Biochemist: The target is a nucleoside 2-deoxyribosyltransferase domain-containing protein from Mollisiaceae, with this sequence: MSEPHSKFKLIRAPQPYPTTQPIVFLSGTIHYSSATDWRGHVSSSLSHLPITVLNPHRADWDSSWKEDIKFQPFKDQVNWELAGMEAADMLAVYFGTNTEAPITLMELGLAAREKGKKCVVACVDGYKKKGNVQVVCERYAIEVVSNEEELGKAVLVKLKELGVEGA

The starting binder is a nanobody, numbered sequentially along its chain: QVQLQESGGGLVQPGGSLRLSCAASGFTISDLNMRWYRQAPGEEREFVAFITSIGGITNYADSVKGRFTISRDNGKNTLYLQMNSLKPEDTAVYFCVANARRSPASWGQGTQVTVSS

Predicted complex (target, then binder):
């Protein structure tokens, strides 16, 4: 059993985060219909590295909040996510089985069009828009894998390319 | 071929100023998140400053905050680090780094800054 690297940081929205080390942003399915904790798996697989992982999923999210630009807590969350995606050196994107993931689709589109942004996408069999995701990723040379284990491994490879010690 | 070249280092007295440049060839740095790091002999590489590709976010190490400014000039494909109020502790080789989607991150060769009275 290995301890997390002393510099490893897992930061959940809406907390501020350092930019002193490489940043991985976790974009993906927020519905747990498959009971998969892909964010926990990916975070754990990276915890031996001196990096910052940004997790937009927060325990204090109130499901009664209006998704409206005039509602400040919602706007703050979206801005945190957009800033995190901008600051990230890499996005790890996950599309879960039998989910819609409309915000994740929008985030993939933003990332695919940003020339310097590294991405790895896990698109699990049974994701409703898998074909569209596959075609977009092919067009923009974005690596696609099939599950959260492969996602963690592919992220490690990309972090090695960034020169992260221990990757 | 993707390359980064730092310049602008030198010997300076405490309290002085230097402006470092990081010029890119083979790619456009304005599309990339960029960082400055520094390394003194026998020490670990230390983060100095960060700027995002679209320029919305900058951040600095506490030791340089208020004294150093990271910026970019899209027309010149160049990243800058303006260093003011220099201290002996700022003596190091300074490196710029670029993150690119389809290739490994590019590191520059570095430029030496020496602050001594």
């Amino acid at each position: 059993m290995s301890e997390p690297h002393s510099k490893f940081k897992l930061i959940r929205a809406p907390q501020p985060y350092p930019t002193t080390q490489p940043i991985v942003f976790l974009s993906g399915t927020i519905h747990y219909s498959s009971a998969t904790d892909w964010r926990g798996h990916v975070s754990s697989s990276l915890s031996h590295l001196p990096i910052t992982v940004l997790n937009p999923h927060r325990a204090d999210w109130d499901s009664s909040w209006k998704e409206d630009i005039k509602f400040q807590p919602f706007k703050d969350q979206v801005n945190w996510e957009l800033a995190g995606m901008e600051a990230a050196d890499m996005l790890a994107v996950y599309f879960g089985t039998n989910t819609e993931a409309p915000i994740t689709l929008m985030e993939l589109g933003l990332a695919a069009r940003e020339k310097g942004k590294k991405c790895v996408v896990a698109c699990v069999d049974g994701y409703k828009k898998k074909g569209n995701v596959q075609v977009v990723c092919e067009r923009y040379a974005i690596e696609v894998v099939s599950n959260e284990e492969e996602l963690g491994k592919a992220v490690l490879v990309k972090l090695k390319e960034l020169g992260v010690e221990g990757a | 071929q993707v390359q980064l070249q730092e310049s602008g280092g030198g010997l300076v007295q405490p309290g002085g100023s230097l402006r470092l440049s990081c010029a890119a060839s083979g790619f456009t740095i304005s599309d990339l998140n960029m960082r400055w790091y520094r390394q003194a002999p026998g020490e670990e590489r230390e983060f100095v400053a960060f700027i995002t590709s679209i320029g919305g976010i900058t951040n600095y190490a506490d030791s340089v905050k208020g004294r150093f400014t990271i910026s970019r000039d899209n027309g010149k494909n160049t990243l800058y680090l303006q260093m003011n109020s220099l201290k002996p502790e700022d003596t190091a080789v300074y490196f710029c780094v670029a993150n690119a989607r389809r290739s490994p991150a590019s590191w520059g060769q570095g430029t030496q800054v020496t602050v001594s009275s």

Structural biologist: Every structure and every change in binding we discuss is a prediction, not a measurement.

Biochemist: What does Phe50Ile do in the binder's CDR2 loop?

Structural biologist: It is predicted to destabilize the complex. Phe50 rests against the target's Thr19 and Ala87, while the mutant has no reliable binding pose. Isoleucine is also hydrophobic, so the ring's breadth or flatness probably matters.

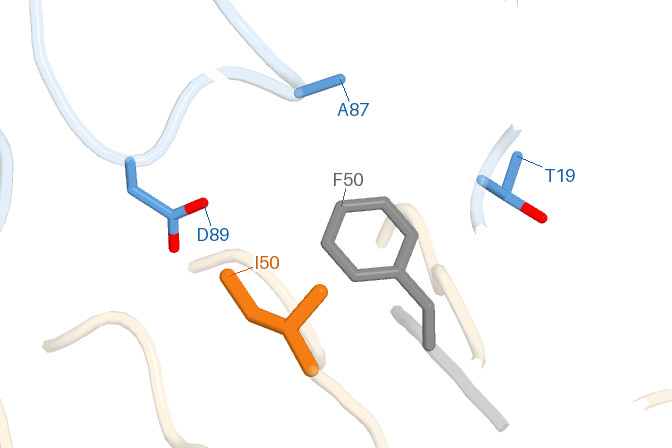
Phe50Ile near target Thr19, Ala87 and Asp89, with the old side chain gray, the new one orange and target residues blue. Only one of the repeated predictions is pictured each time, with dashes for its possible hydrogen bonds; a bond that most other predictions lack is treated as absent in the text.

Biochemist: What about Asn33Tyr with Arg35Lys, in CDR1?

Structural biologist: The pair is predicted to be deleterious. Asn33 hydrogen-bonds to the target backbone at Glu86, Ala87 and Ala88. Arg35 bonds to the backbone of target Thr19 and Gln21 and forms a salt bridge with Asp89. The new contacts are uncertain, but tyrosine may be too bulky, and lysine keeps the charge without arginine's spread of hydrogen-bond donors.

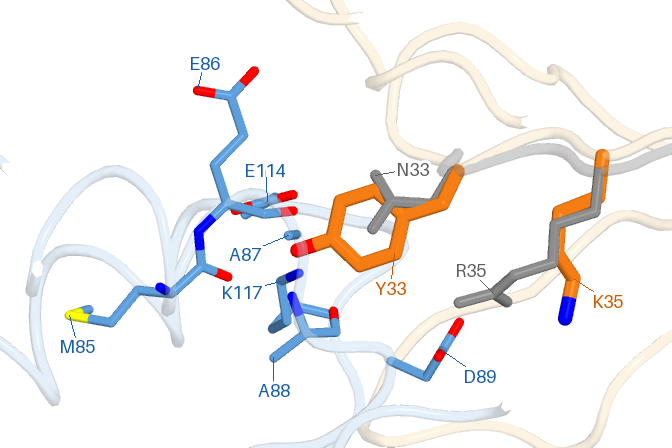
Asn33Tyr and Arg35Lys overlaid on the earlier pose, near target Glu86, Ala87, Ala88 and Asp89.

Biochemist: And Arg35Tyr with Gly55Ala?

Structural biologist: This mutant is also predicted to destabilize the complex, and it cannot be placed with confidence. Tyrosine lacks the charge that pairs Arg35 with target Asp89. Gly55, in CDR2, only grazes target Glu86, though alanine could restrict the loop's shape. Either mutation may be responsible.

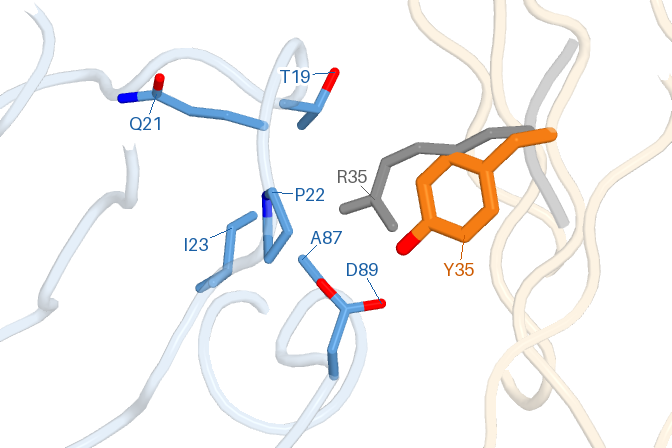
Arg35Tyr overlaid on the earlier pose, near target Thr19, Gln21 and Asp89.

Biochemist: How do Asp31Asn in CDR1 and Ser53Phe in CDR2 fare?

Structural biologist: Together they are predicted to be deleterious. Asp31 lies against target Lys115, and Ser53 hydrogen-bonds to target Glu114. Without a dependable mutant pose, I can only infer a cost from removing a negative charge beside lysine, or from exchanging a small hydroxyl for a large ring.

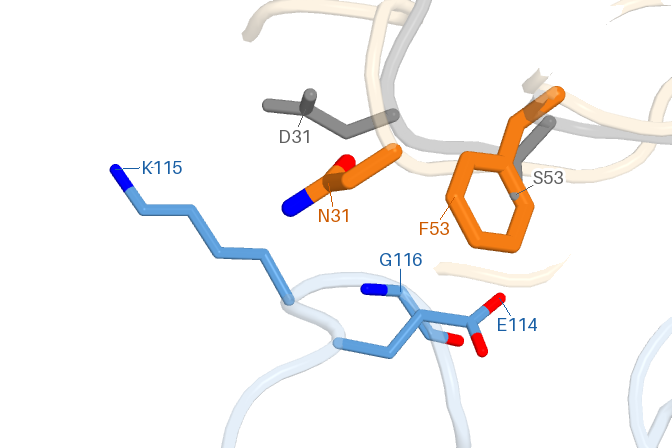
Asp31Asn and Ser53Phe superimposed on the earlier pose, with target Glu114, Lys115 and Gly116.

Biochemist: What happens with Asn33Arg and Arg35Asp?

Structural biologist: They are predicted to destabilize the complex, leaving its arrangement unclear. Aspartate at 35 would put a like charge near target Asp89, where the salt bridge was. Arginine at 33 may also be too long to reproduce asparagine's bonds to the target backbone.

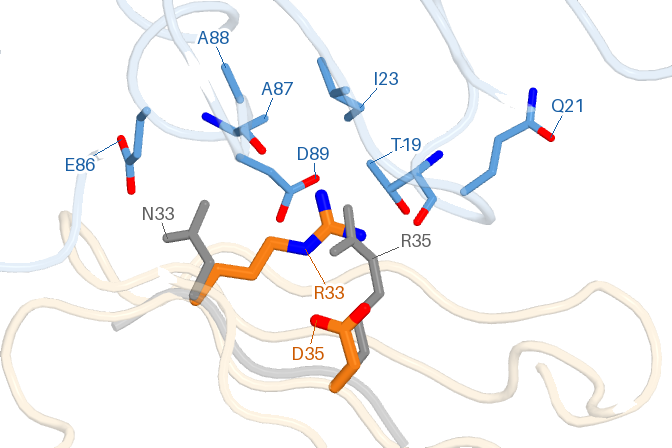
Asn33Arg and Arg35Asp overlaid on the earlier pose, near target Thr19, Gln21, Glu86 and Asp89.

Biochemist: What about Gly56Met alone, in CDR2?

Structural biologist: That is predicted to be deleterious. The backbone of Gly56 hydrogen-bonds to target Glu86, and no convincing pose emerges with methionine. Glycine permits backbone angles that other residues resist, so a side chain might distort this turn or crowd it.

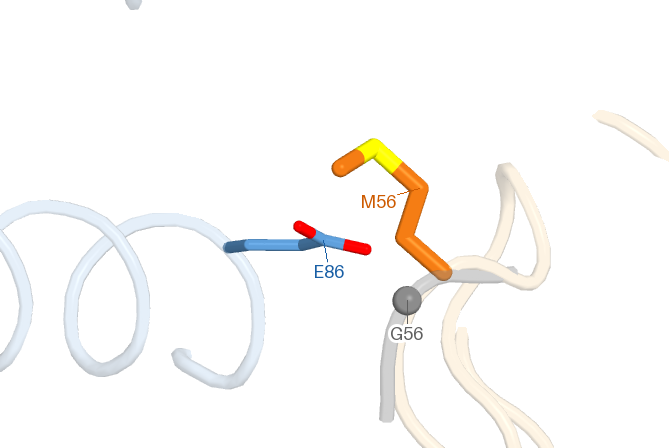
Gly56Met beside target Glu86.

Biochemist: And Phe50Ser combined with Arg101Trp in CDR3?

Structural biologist: The combination is predicted to destabilize the complex, and its contacts are unresolved. Serine removes the ring that covers target Thr19 and Ala87, whereas Arg101 has no consistent contact to lose at this stage. Given Phe50Ile, I suspect the missing ring, but tryptophan could contribute.

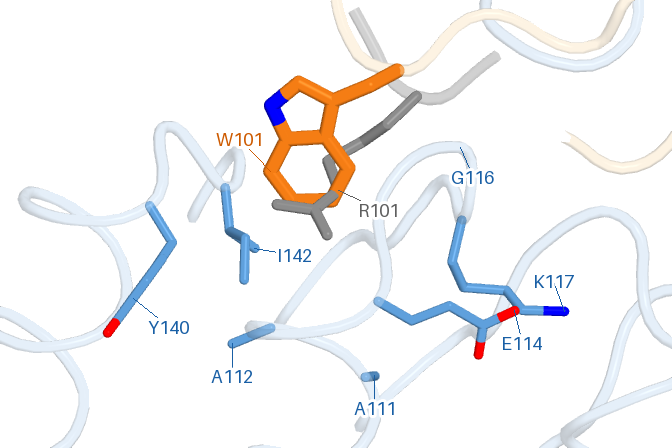
Arg101Trp with target residues including Ala112, Lys117, Tyr140 and Ile142.

Biochemist: How does Gly56Asn with Asn99Lys come out?

Structural biologist: It is predicted to be deleterious, so the starting design remains the running best. Asn99, in CDR3, touches target Leu162, and the mutant's position is uncertain. A long, charged lysine may fit poorly there, or replacing Gly56 may disturb its backbone bond to target Glu86.

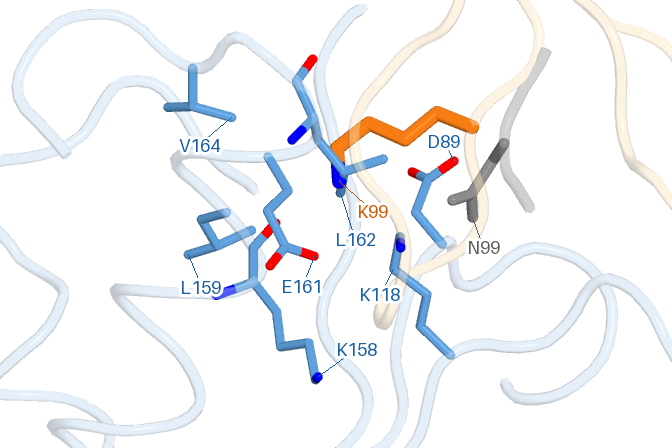
Asn99Lys superimposed on the earlier pose, near target Asp89, Lys118, Glu161 and Leu162.

Biochemist: What does Ile57Arg do in CDR2?

Structural biologist: It is predicted to stabilize the complex, and this mutant becomes the running best. Like isoleucine, arginine lies against target Ala83 and Glu86, but it adds a hydrogen bond to the Ala83 backbone and a salt bridge with Glu86. Its hydrocarbon stem appears to preserve the packing while its charged tip finds polar partners.

Elsewhere, binder Asp31 gains a backbone-to-backbone bond with target Gly116, and binder Arg101 settles against target Ile142. In exchange, the binder's Thr52 loses its hydrogen bond and packing with target Glu86, and its Ser53 loses the bond to target Glu114.

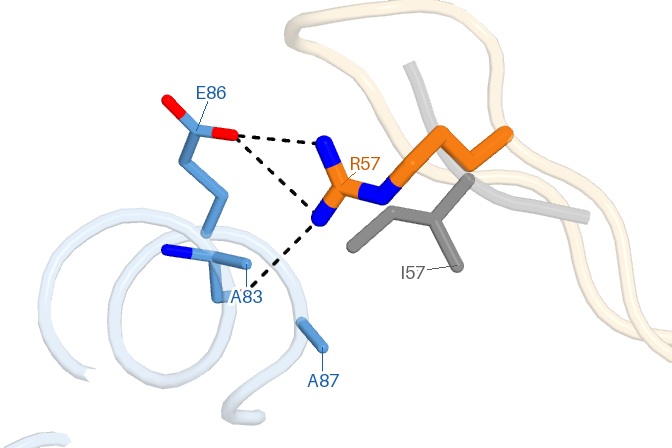
Ile57Arg with target Ala83, Glu86 and Ala87.

Biochemist: With Arg57 in place, what about Ala100Leu in CDR3?

Structural biologist: The mutation is predicted to be deleterious. Both residues hydrogen-bond through their backbone to target Lys118, so the larger side chain adds no evident contact. Meanwhile, binder Asp31 loses its bond to target Gly116, suggesting that leucine disturbs the neighbouring loop.

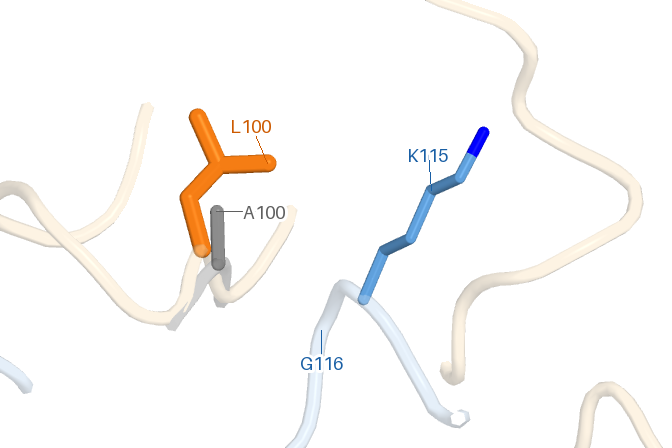
Ala100Leu near target Lys115 and Gly116.

Biochemist: And Ser53Tyr with Ile54Phe, both in CDR2?

Structural biologist: They are predicted to destabilize the complex severely. In the running best, Ser53 just brushes target Glu114, and Ile54 sits against target Glu86 and Glu114. The mutant has no trustworthy pose. Adjacent aromatic rings may be too much bulk for this acidic patch, although their effects cannot be separated.

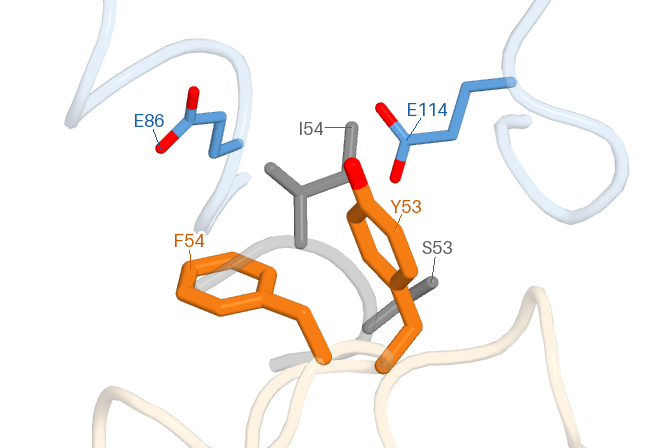
Ser53Tyr and Ile54Phe overlaid on the earlier pose, with target Glu86 and Glu114.

Biochemist: What comes of Asp31Tyr with Ala105Val in CDR3?

Structural biologist: This pair is predicted to be deleterious. Tyr31 still touches target Lys115 but loses the backbone bond to Gly116. Val105 rests against target Glu161 and Leu162 but lacks alanine's backbone bond to Glu161. Binder Arg102 also leaves target Ala141. New hydrogen bonds, from binder Ser53 to target Glu114 and binder Asn99 to target Lys118, apparently do not compensate.

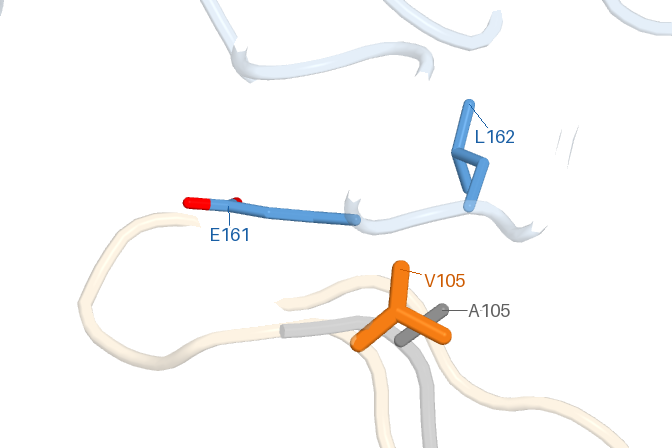
Ala105Val beside target Glu161 and Leu162.

Biochemist: How about Thr52Ser in CDR2?

Structural biologist: It is predicted to be strongly deleterious. Thr52 nestles against target Ala87, and with serine the binder cannot be positioned reliably. Serine keeps the hydroxyl and lacks only a methyl group, which may fill a gap or brace the loop. The contact alone does not explain so large an effect.

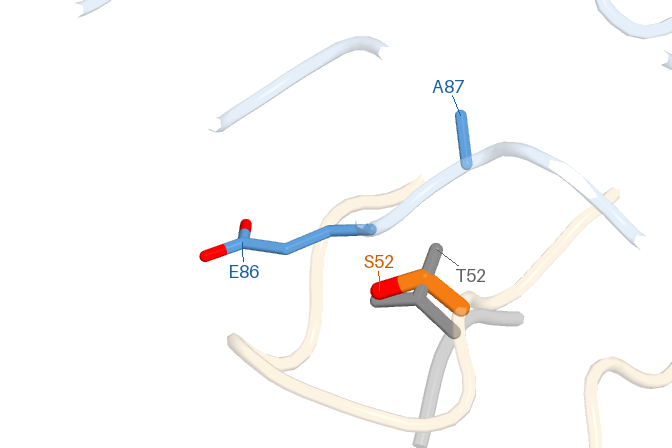
Thr52Ser beside target Glu86 and Ala87.

Biochemist: What about Leu32His in CDR1 with Arg101Lys?

Structural biologist: The pair is predicted to be beneficial, and both join Arg57 in the running best. Residue 32 only skims target Gly116, before and after. Arg101 by now hydrogen-bonds to the target backbone at Ala111, Ala112, Glu114, Lys117 and Tyr140, and lies against Ala112, Lys117 and Ile142. Lys101 merely grazes target Lys118 and Leu162, so the contacts do not explain the gain.

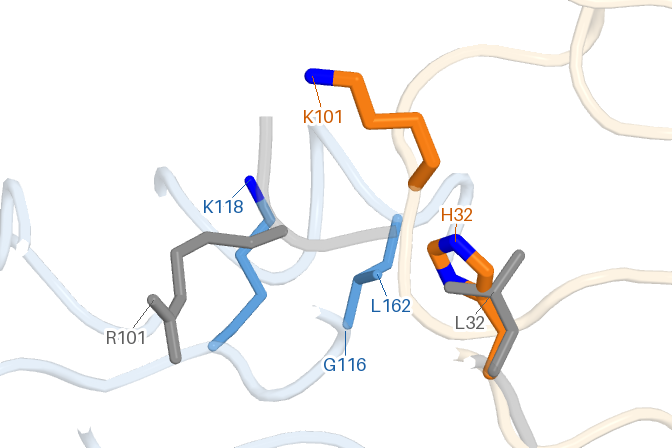
Leu32His and Arg101Lys, with the old binder overlaid on the new pose, near target Gly116, Lys118 and Leu162.

Biochemist: And Asp31Glu with Ser103Gly in CDR3?

Structural biologist: These are predicted to stabilize the complex, and both are carried forward. Glu31 stays against target Lys115 and forms a salt bridge with it, plausibly through its longer reach. Ser103 hardly meets target Glu161, whereas the Gly103 backbone hydrogen-bonds to target Lys118 and Glu161, perhaps because glycine lets the loop bend closer. Binder Lys101 also gains a backbone-to-backbone bond with target Lys115. Neither mutation can take sole credit.

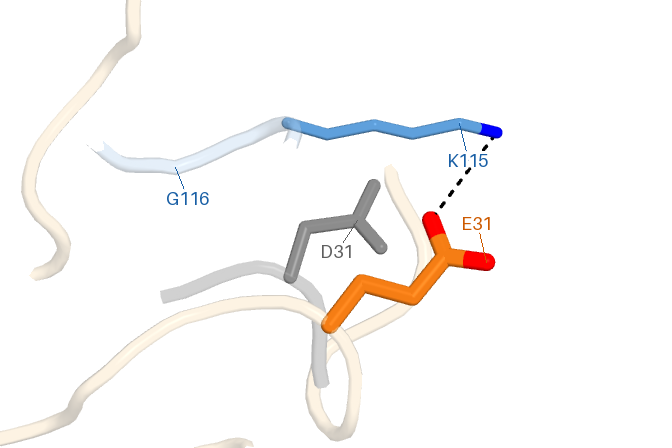
Asp31Glu with target Lys115 and Gly116.

Biochemist: What do Ser53Gly and Ala100Gln do?

Structural biologist: They are predicted to be beneficial, giving a new running best. Neither serine nor glycine at 53 has a persistent target contact here, and Gln100 keeps alanine's backbone bond to target Lys118.

The differences lie elsewhere. Binder Glu31 trades its salt bridge for a hydrogen bond to the backbone of target Lys115, and binder Asn33 regains its bond to the backbone of target Ala88. Binder Asn99 bonds to the target's Asp89 side chain, leaving the backbone of Asp89 and Gly116. I infer a resettling of the loops, which either mutation could cause.

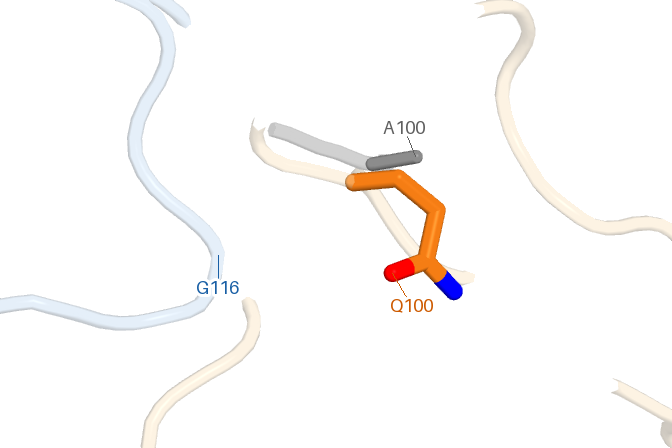
Ala100Gln near target Gly116.

Biochemist: Which design is best overall?

Structural biologist: That one, carrying Asp31Glu, Leu32His, Ser53Gly, Ile57Arg, Ala100Gln, Arg101Lys and Ser103Gly. Together they are predicted to stabilize the complex greatly relative to the start, with a confidently modelled interface. Its sequence is: QVQLQESGGGLVQPGGSLRLSCAASGFTISEHNMRWYRQAPGEEREFVAFITGIGGRTNYADSVKGRFTISRDNGKNTLYLQMNSLKPEDTAVYFCVANQKRGPASWGQGTQVTVSS

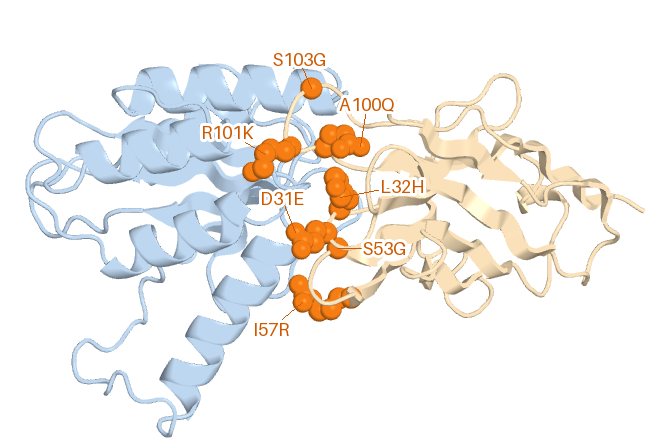
The whole final complex, with the target pale blue, the binder pale orange and side chains that differ from the start as orange spheres.

Biochemist: So what does this target want from a binder?

Structural biologist: Along the target's Ala83 to Asp89 stretch, the predictions favor binder arginines at 57 and 35, pairing with Glu86 and Asp89 respectively, and a compact Asn33 bonding to the backbone. They also favor close packing, with the binder's aromatic Phe50 over target Thr19 and Ala87 and its branched Thr52 against Ala87.

Around target Lys115 to Lys118 and Glu161, they favor loops that can make backbone hydrogen bonds, with an acidic residue at binder position 31 and small ones at 103 and 105. Binder Lys101 ends up bonding to the backbone of target Ala112 and Lys117. These preferences, like those at 33 and 35, rest on paired mutations and are less certain.

The predictions argue against trimming the binder's Phe50 or Thr52, replacing Gly56, or putting aromatic rings at 53 and 54. Leucine at 100 is also disfavored, although glutamine is accommodated alongside Gly53, so size alone is probably not the issue there.